Researcher: The target is a bacterial DUF952 domain-containing protein, or possibly one domain of it: MILHITTHKEWEKAQAEGAYMAPSLKKEGFIHCSTSEQAIDTANHIFKGQHGLAILCIDETRLTSKLIYEKPISVGQHKPSNDKLFPHIYGAINLAAVIKVVDFPANEEGFFVLPQEIIL

The starting design is a 93-residue minibinder: QAYLDLVDEVSARQLEYAVDAFLYMNGYNVEGETEDEDDRRIVSAASRLFDAIEGGRSRDTIKRRFADLADVLRSVDEDLYEDFIDFVEDQRQ

In silico complex, binder last:
């Protein structure tokens, strides 16, 4: 299972359109994903203080687009700081591959922890 | 123009975080090299905004730099600009 951090608005748009197409897809040709171990570090460096976030929980075996584990690239103000590989989906995410959608609120300090719905 | 009132309604730090998150979600590399002219214009405008915020410049300077970034985004892609404004507005809370 891999995770994708997005907004509820983007998820609602995907349900109306019949597939999820992250904004990065047009420019980079792939959708940024993470393992559960990677997602919180990403959230706290990139999405600190942001509202309206959701996590898409993705079953890799149901994907119709190609999944590649590769080195992250610099995006926004972030540079990769480790050698871990990140899952990238080269194309839209078919809705059947999204097995769970979890609300992802920041705490009062604007930081994130992994939601219990994902752990269990 | 209406979005400039938004700049008065959020902290400079929150504005920086929102802009940085938006650029990440749309695949823009603010600190990397790029060969694309439109990418360079967006990255340059964002960097000037970030420098003004981090340097503690006046609210009027920050508003001007935010407007410059919005104008560049609009010149590149009208839909990208609309998504930018909507995203930043959603973060007022």
């Amino acid at each position: 299972m891999i995770l994708h951090i997005t907004t509820h608005k983007e998820w609602e748009k995907a349900q109306a359109e019949g597939a999820y197409m992250a904004p990065s897809l047009k420019k980079e040709g792939f959708i940024h994903c993470s393992t559960s171990e990677q997602a919180i570090d990403t959230a706290n460096h990139i999405f600190k203080g942001q509202h309206g976030l959701a996590i898409l929980c993705i079953d890799e075996t149901r994907l119709t687009s190609k999944l590649i584990y590769e080195k992250p690239i610099s995006v926004g103000q972030h540079k990769p700081s480790n050698d871990k590989l990140f899952p990238h989906i080269y194309g839209a995410i078919n809705l059947a591959a999204v097995i769970k959608v979890v609300d992802f609120p920041a705490n009062e300090e604007g930081f994130f922890v992994l939601p219990q719905e994902i752990i269990l | 123009q209406a979005y400039l009132d938004l700049v008065d309604e959020v902290s400079a730090r929150q504005l920086e975080y929102a802009v940085d998150a938006f650029l990440y979600m749309n695949g823009y590399n603010v600190e990397g090299e790029t060969e694309d002219e439109d990418d360079r214009r967006i990255v340059s405008a964002a960097s000037r905004l970030f420098d003004a915020i981090e340097g503690g410049r006046s609210r009027d300077t920050i508003k001007r730099r935010f407007a410059d970034l919005a104008d560049v985004l609009r010149s590149v892609d009208e839909d990208l600009y609309e998504d930018f404004i909507d995203f930043v507005e959603d973060q007022r809370q």

Where does it sit?

Modeller: It covers the target's hydrophobic Ile46, Phe47 and Val75, with Pro23 to Glu28, Lys48 to His51, Gly76 and Gln77 around them. Every structure and outcome here is computed, not measured.

Researcher: Each trial mutates the best binder so far, the parent. What does Gly27→Phe do?

Modeller: This loop glycine only grazes target Ser24, Lys27 and Glu28. Predicted affinity falls sharply, and no reliable pose emerges. The loop probably lacks room for a ring, or needs glycine's backbone freedom.

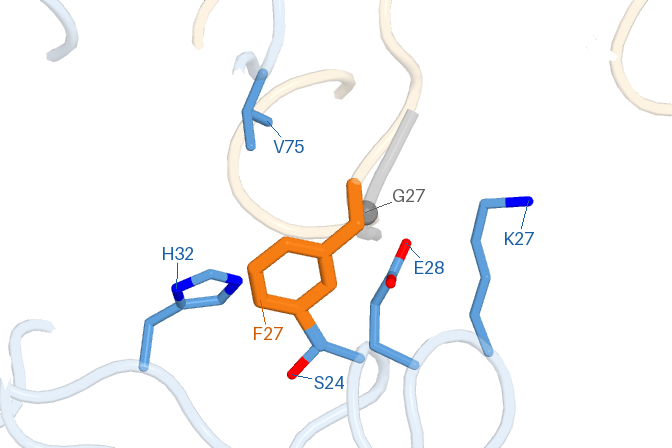
Gly27→Phe, old residue gray and new orange, with target Ser24, Lys27 and Glu28 in blue. The close-ups each come from a single predicted structure, whose polar contacts are dashed; the text goes by what most predictions agree on, which may be fewer bonds.

Researcher: And Asn26→Leu?

Modeller: Asn26 ends helix 2, brushing target Pro23, Ser24 and Lys27. The calculation strongly disfavors leucine and cannot place the binder with confidence. Asparagine's polar amide may suit this helix end better.

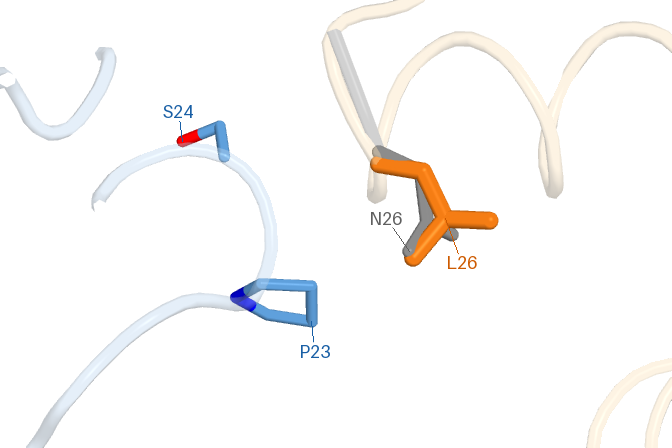
Asn26→Leu beside target Pro23 and Ser24.

Researcher: What about Met25→Pro?

Modeller: Met25, in helix 2, rests on target Phe47 and shares a backbone hydrogen bond with Ser24. The variant badly underperforms in silico, with no dependable pose. Proline lacks a backbone NH and likely distorts the helix.

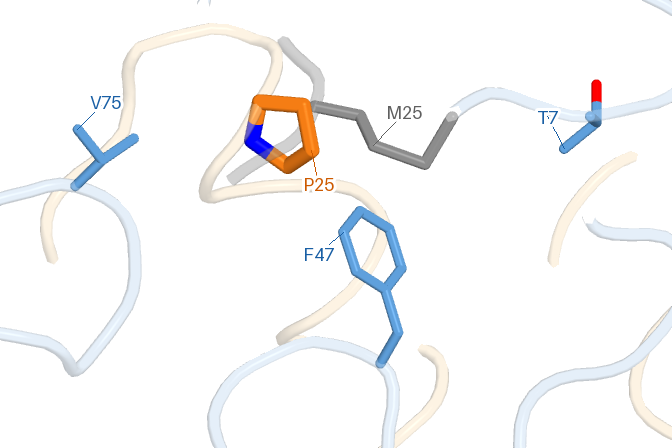
Met25→Pro laid onto the parent's pose, with target Thr7, Phe47 and Val75.

Researcher: Asp20→Tyr + Glu31→Asp + Phe87→Gln?

Modeller: Asp20 hydrogen-bonds to the target's Gln77 backbone, Glu31 skims that same loop, and Phe87 grazes target Thr7 and Gln50. Predicted affinity is essentially unchanged, so the parent stays. Tyr20 reaches target Ile46 and bonds to the backbone from Val75 to Gln77, Asp31 bonds to Gln77's backbone, and Gln87 hardly meets Gln50. Gains and losses may cancel.

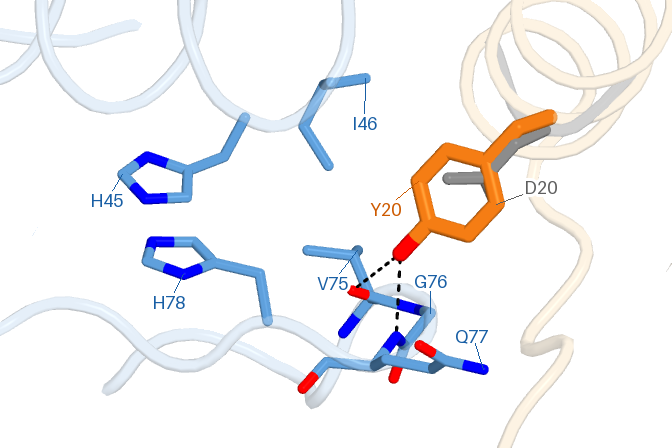
Asp20→Tyr with target Ile46, Val75, Gly76 and Gln77.

Researcher: What about Phe87→Tyr alone?

Modeller: Phe87, in helix 5, has only that faint contact with target Thr7 and Gln50. Predicted affinity rises greatly, and this becomes the parent. Tyr87 hydrogen-bonds to Gln50, so the added hydroxyl probably gives an already well-placed ring a polar anchor.

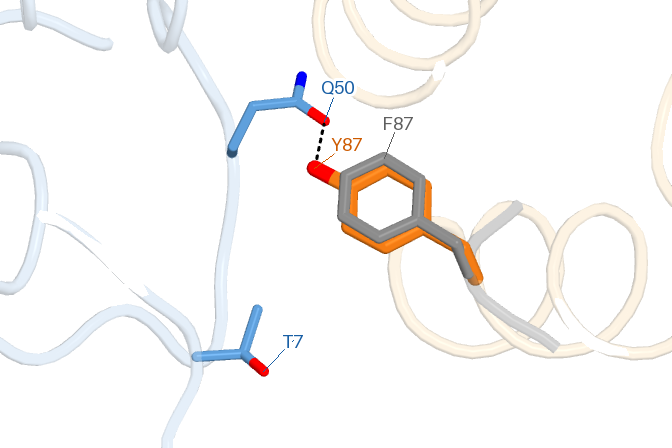
Phe87→Tyr with target Thr7 and Gln50.

Researcher: And Tyr28→Pro?

Modeller: This loop tyrosine lies against target Lys27. Proline is computed to be highly unfavorable. The pose shifts and Pro28 bonds to the target's Gly76 backbone, among other new contacts, but Met25 loses its bond to target Ser24. A stiffened loop may pull the binder out of register.

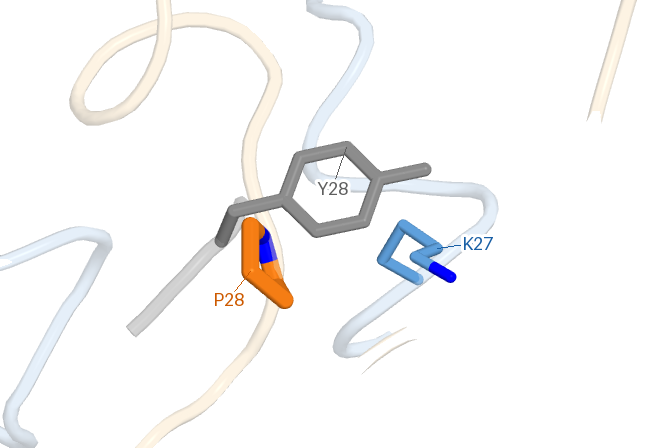
Tyr28→Pro beside target Lys27.

Researcher: Tyr28→Phe + Phe50→His + Gln91→Asn?

Modeller: Tyr28 touches target Lys27, Phe50 in helix 3 meets Gln77, and Gln91 in helix 5 lies against Gln50 and His51, bonding to the latter's backbone. The set underperforms in silico. Phe28 keeps its contact, His50 disengages, and Asn91 retains only the hydrogen bond. Lost packing is a plausible cause, though no mutation is isolated.

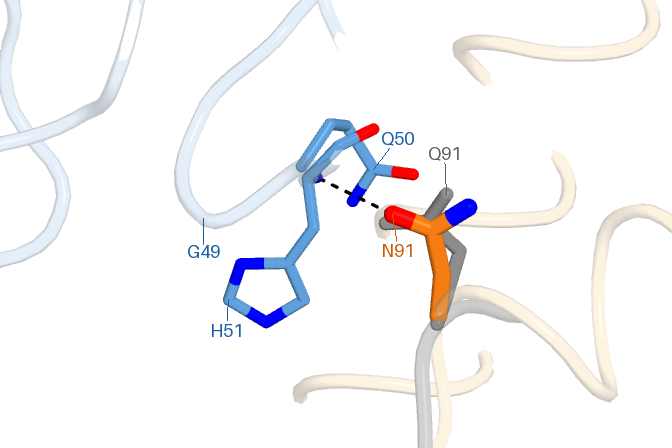
Gln91→Asn with target Gly49, Gln50 and His51.

Researcher: How about Glu16→Leu + Tyr17→Asp + Ala18→Pro?

Modeller: Along helix 2, Glu16 hydrogen-bonds to target Gln77, Tyr17 leans on Lys48, and Ala18 grazes Gln50. Predicted affinity falls. The Gln77 and Lys48 contacts go, although Asp17's backbone bonds to Gln50. Proline may also strain the helix.

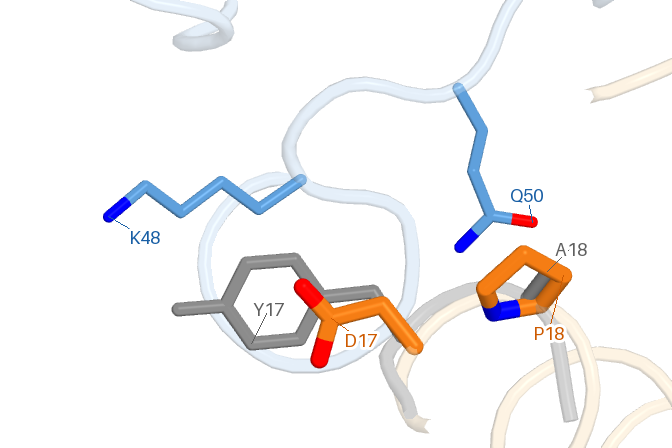
Tyr17→Asp + Ala18→Pro with target Lys48 and Gln50.

Researcher: Glu16→Ser + Ala21→Leu + Asn26→Asp?

Modeller: Glu16 bonds to target Gln77, Ala21 in helix 2 nestles against Phe47 and Gln50, and Asn26 brushes the Pro23 region. This is strongly disfavored by the calculation, leaving no credible pose. Leucine may crowd alanine's niche, but the other mutations could contribute.

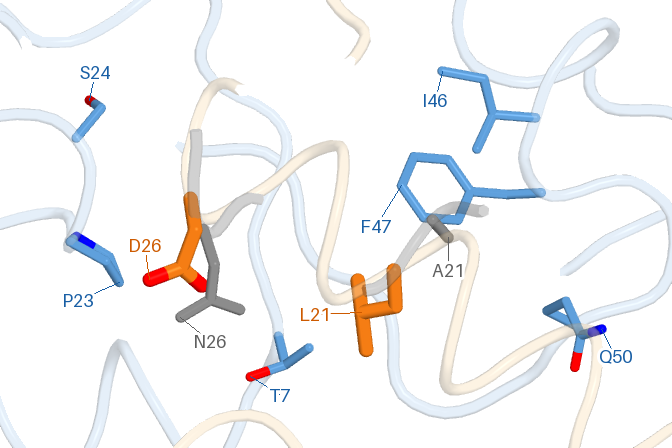
Ala21→Leu + Asn26→Asp with target Pro23, Ser24, Phe47 and Gln50.

Researcher: And Gln14→Asp + Ala21→Lys + Phe50→Val?

Modeller: Gln14 skims target Gly49 and Gln50, Ala21 sits on Phe47 and Gln50, and Phe50 meets Gln77. Predicted affinity falls steeply, and placement becomes uncertain. A long, charged lysine beside hydrophobic Phe47 is one likely cost.

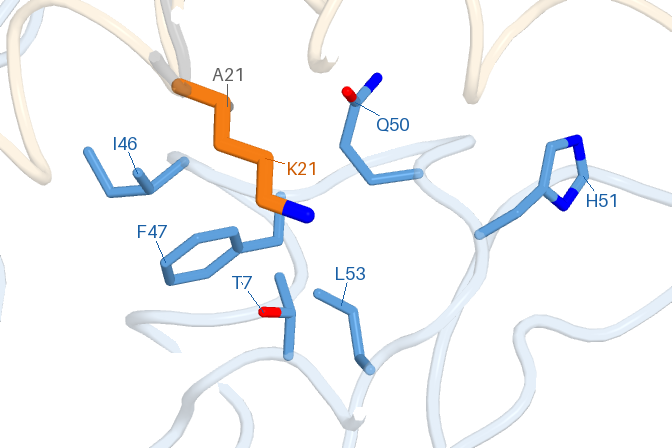
Ala21→Lys laid onto the parent's pose, with target Ile46, Phe47 and Gln50.

Researcher: What does Asp20→Leu do?

Modeller: Asp20, in helix 2, touches target Gln77 and bonds to its backbone. The mutation is computed to be about neutral and is not kept. Leucine instead contacts target Ile46 and Gly76, apparently an even trade of polar bonding for nonpolar packing.

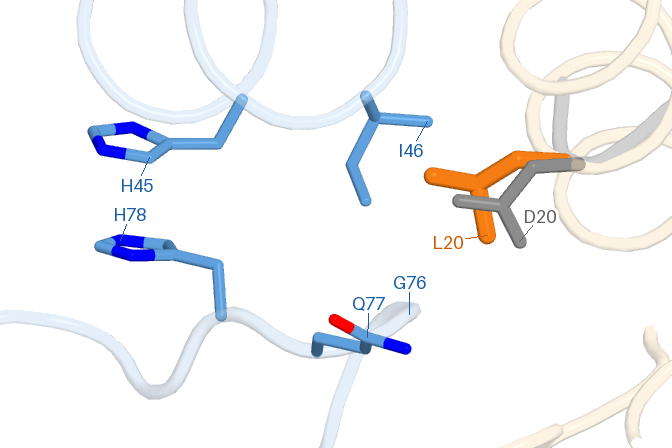
Asp20→Leu with target Ile46, Gly76 and Gln77.

Researcher: Ala18→Thr + Tyr24→Asn + Met25→Leu?

Modeller: Ala18 grazes target Gln50, Tyr24 fits among His32, Ile46, Phe47 and Val75, and Met25 engages Ser24 and Phe47. The combination is computed to be very unfavorable, with no trustworthy pose. Small, polar asparagine probably cannot replace the ring on that hydrophobic patch, though its effect is not separated.

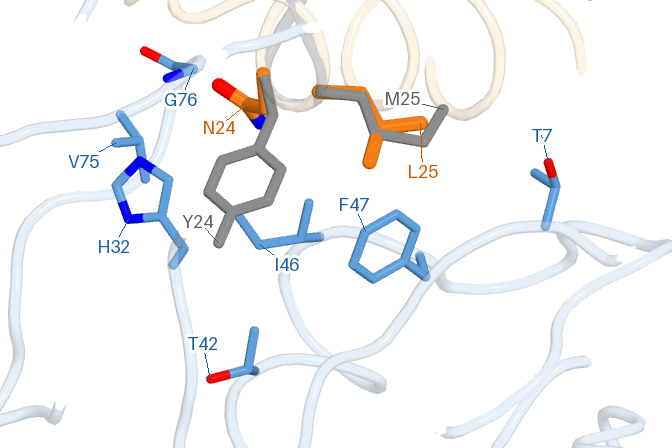
Tyr24→Asn + Met25→Leu laid onto the parent's pose, with target His32, Ile46, Phe47 and Val75.

Researcher: Asn26→Tyr + Asn29→Pro + Gly32→Ala?

Modeller: Asn26 brushes the target's Pro23 region, loop residue Asn29 bonds to the backbone of target Ser74, and Gly32 has no lasting contact. The variant outperforms in silico, and all three mutations join the parent. Tyr26 rests against Pro23, Pro29 gives up the Ser74 bond, Ala32 stays unengaged, and binder Asp77 gains a salt bridge to target Lys26. Aromatic rings pair well with proline, and the loop may be steadier, but credit cannot be divided.

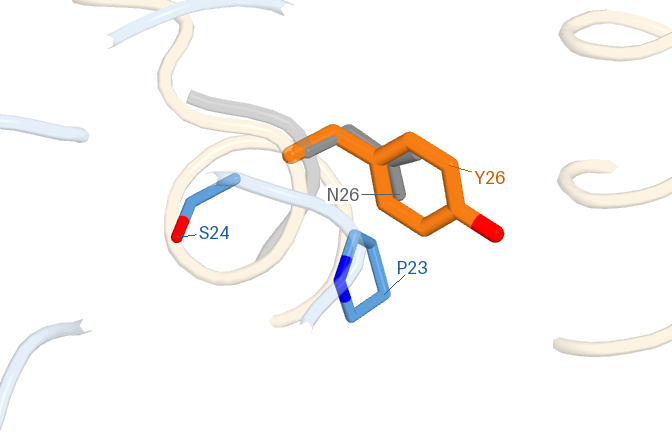
Asn26→Tyr beside target Pro23 and Ser24.

Researcher: What about Gln14→Phe + Tyr17→Asp + Met25→Arg?

Modeller: Gln14 bonds to the target's Gly49 backbone, Tyr17 leans on Lys48, and Met25 holds Ser24 and Phe47. The calculation disfavors the set. In a different pose, Phe14 disengages, Asp17 forms a salt bridge with Lys48, and Arg25 meets target His32 and Ile46. The new charge pair seemingly cannot repay the lost anchors.

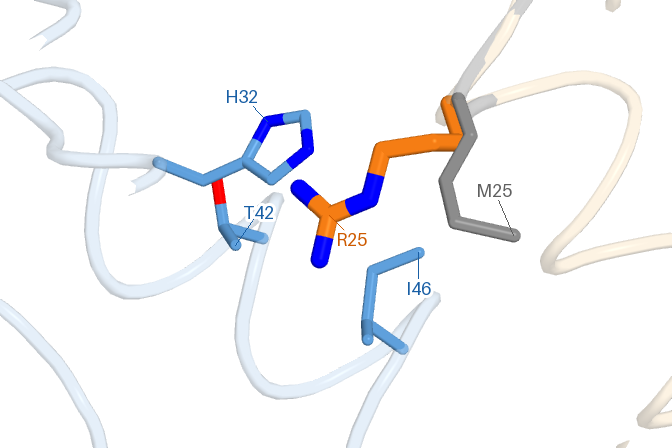
Met25→Arg, with the parent laid onto the new pose, near target His32, Thr42 and Ile46.

Researcher: Met25→Leu + Gly27→Ala + Gln91→Met?

Modeller: Met25 holds target Ser24 and Phe47, Gly27 grazes Ser24, Lys27 and Glu28, and Gln91 engages Gln50 and His51. Predicted affinity falls a long way. Leu25 keeps Phe47 but loses the Ser24 bond, Ala27 presses on glycine's former neighbours, and Met91 detaches. Even a methyl at position 27 may wedge the backbones apart, although the lost His51 bond could also matter.

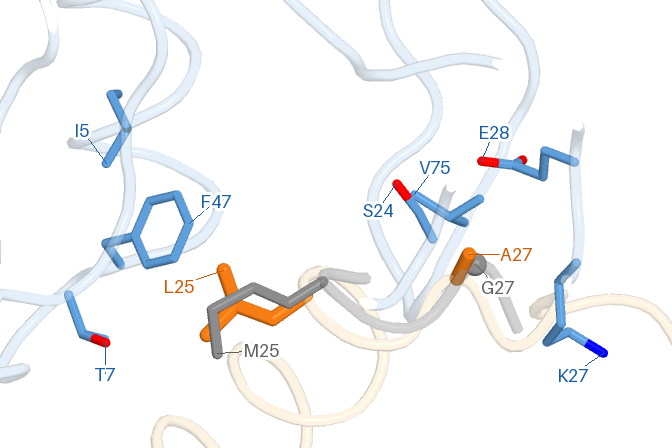
Met25→Leu + Gly27→Ala with target Ser24, Lys27, Glu28 and Phe47.

Researcher: And Ala21→Phe + Tyr28→Arg + Phe50→Met?

Modeller: Ala21 contacts target Phe47 and Gln50, Tyr28 meets Lys27, and Phe50 meets Gln77. The variant heavily underperforms in silico. Phe21 additionally reaches target Thr7 and Leu53, while Arg28 and Met50 largely let go. The pose shifts, breaking binder Met25's packing, Asp77's salt bridge and Tyr87's hydrogen bond. Bulk at position 21 may lever the binder aside, and Lys27 may repel arginine.

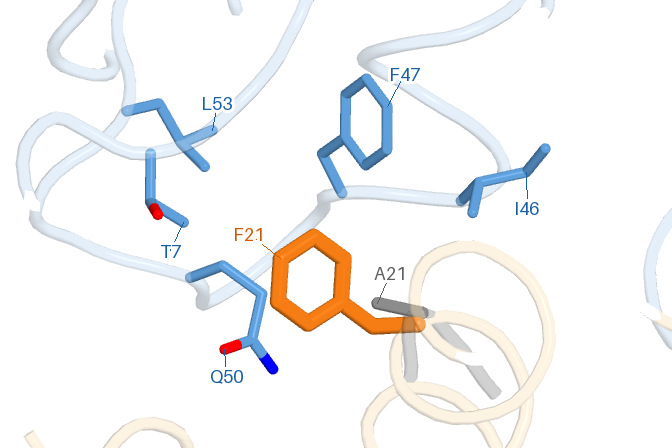
Ala21→Phe with target Thr7, Phe47, Gln50 and Leu53.

Researcher: What does Glu31→Tyr do?

Modeller: This loop glutamate skims target Gly76, Gln77 and Lys79. Predicted affinity hardly moves, and the parent stays. Tyr31 settles against Gln77, a contact perhaps too peripheral to matter.

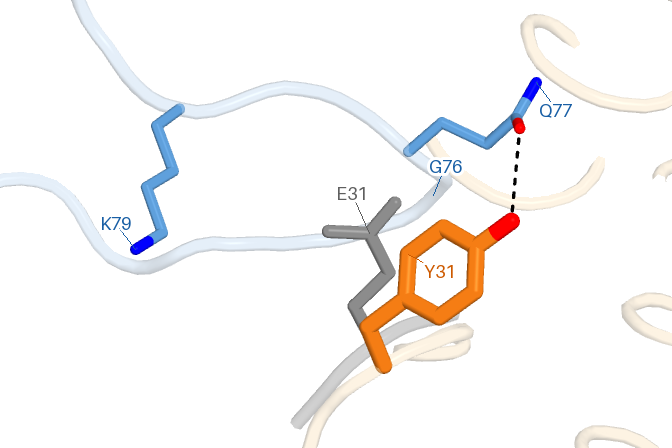
Glu31→Tyr with target Gly76, Gln77 and Lys79.

Researcher: Which design is best overall?

Modeller: The one carrying Asn26→Tyr + Asn29→Pro + Gly32→Ala + Phe87→Tyr, which far outperforms the start in silico and has a confidently predicted interface: QAYLDLVDEVSARQLEYAVDAFLYMYGYPVEAETEDEDDRRIVSAASRLFDAIEGGRSRDTIKRRFADLADVLRSVDEDLYEDFIDYVEDQRQ

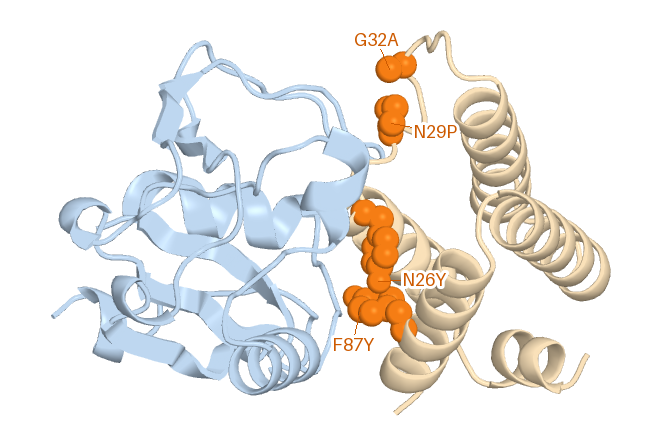
The final complex, target pale blue and binder pale orange, with mutated side chains as orange spheres.

Researcher: What does this target want from a binder?

Modeller: The predictions favor a helix presenting small Ala21, aromatic Tyr24 and flexible, nonpolar Met25 to the patch around target Phe47, with Met25's backbone bonded to target Ser24. The adjoining binder loop does best with Gly27 and a ring at position 28 against target Lys27. Several of these preferences rest on combined mutations.

The clearest predicted gain is Tyr87, whose hydroxyl can reach target Gln50. Tyr26 on target Pro23 is favored together with Pro29 and Ala32, and binder Tyr17, Phe50 and Gln91 appear worth keeping. Positions 20 and 31 tolerate change without evident benefit.

The predictions argue against proline at binder positions 25 and 28, leucine at 26, bulk at 21 or 27, and extra contacts that come at the price of a displaced pose.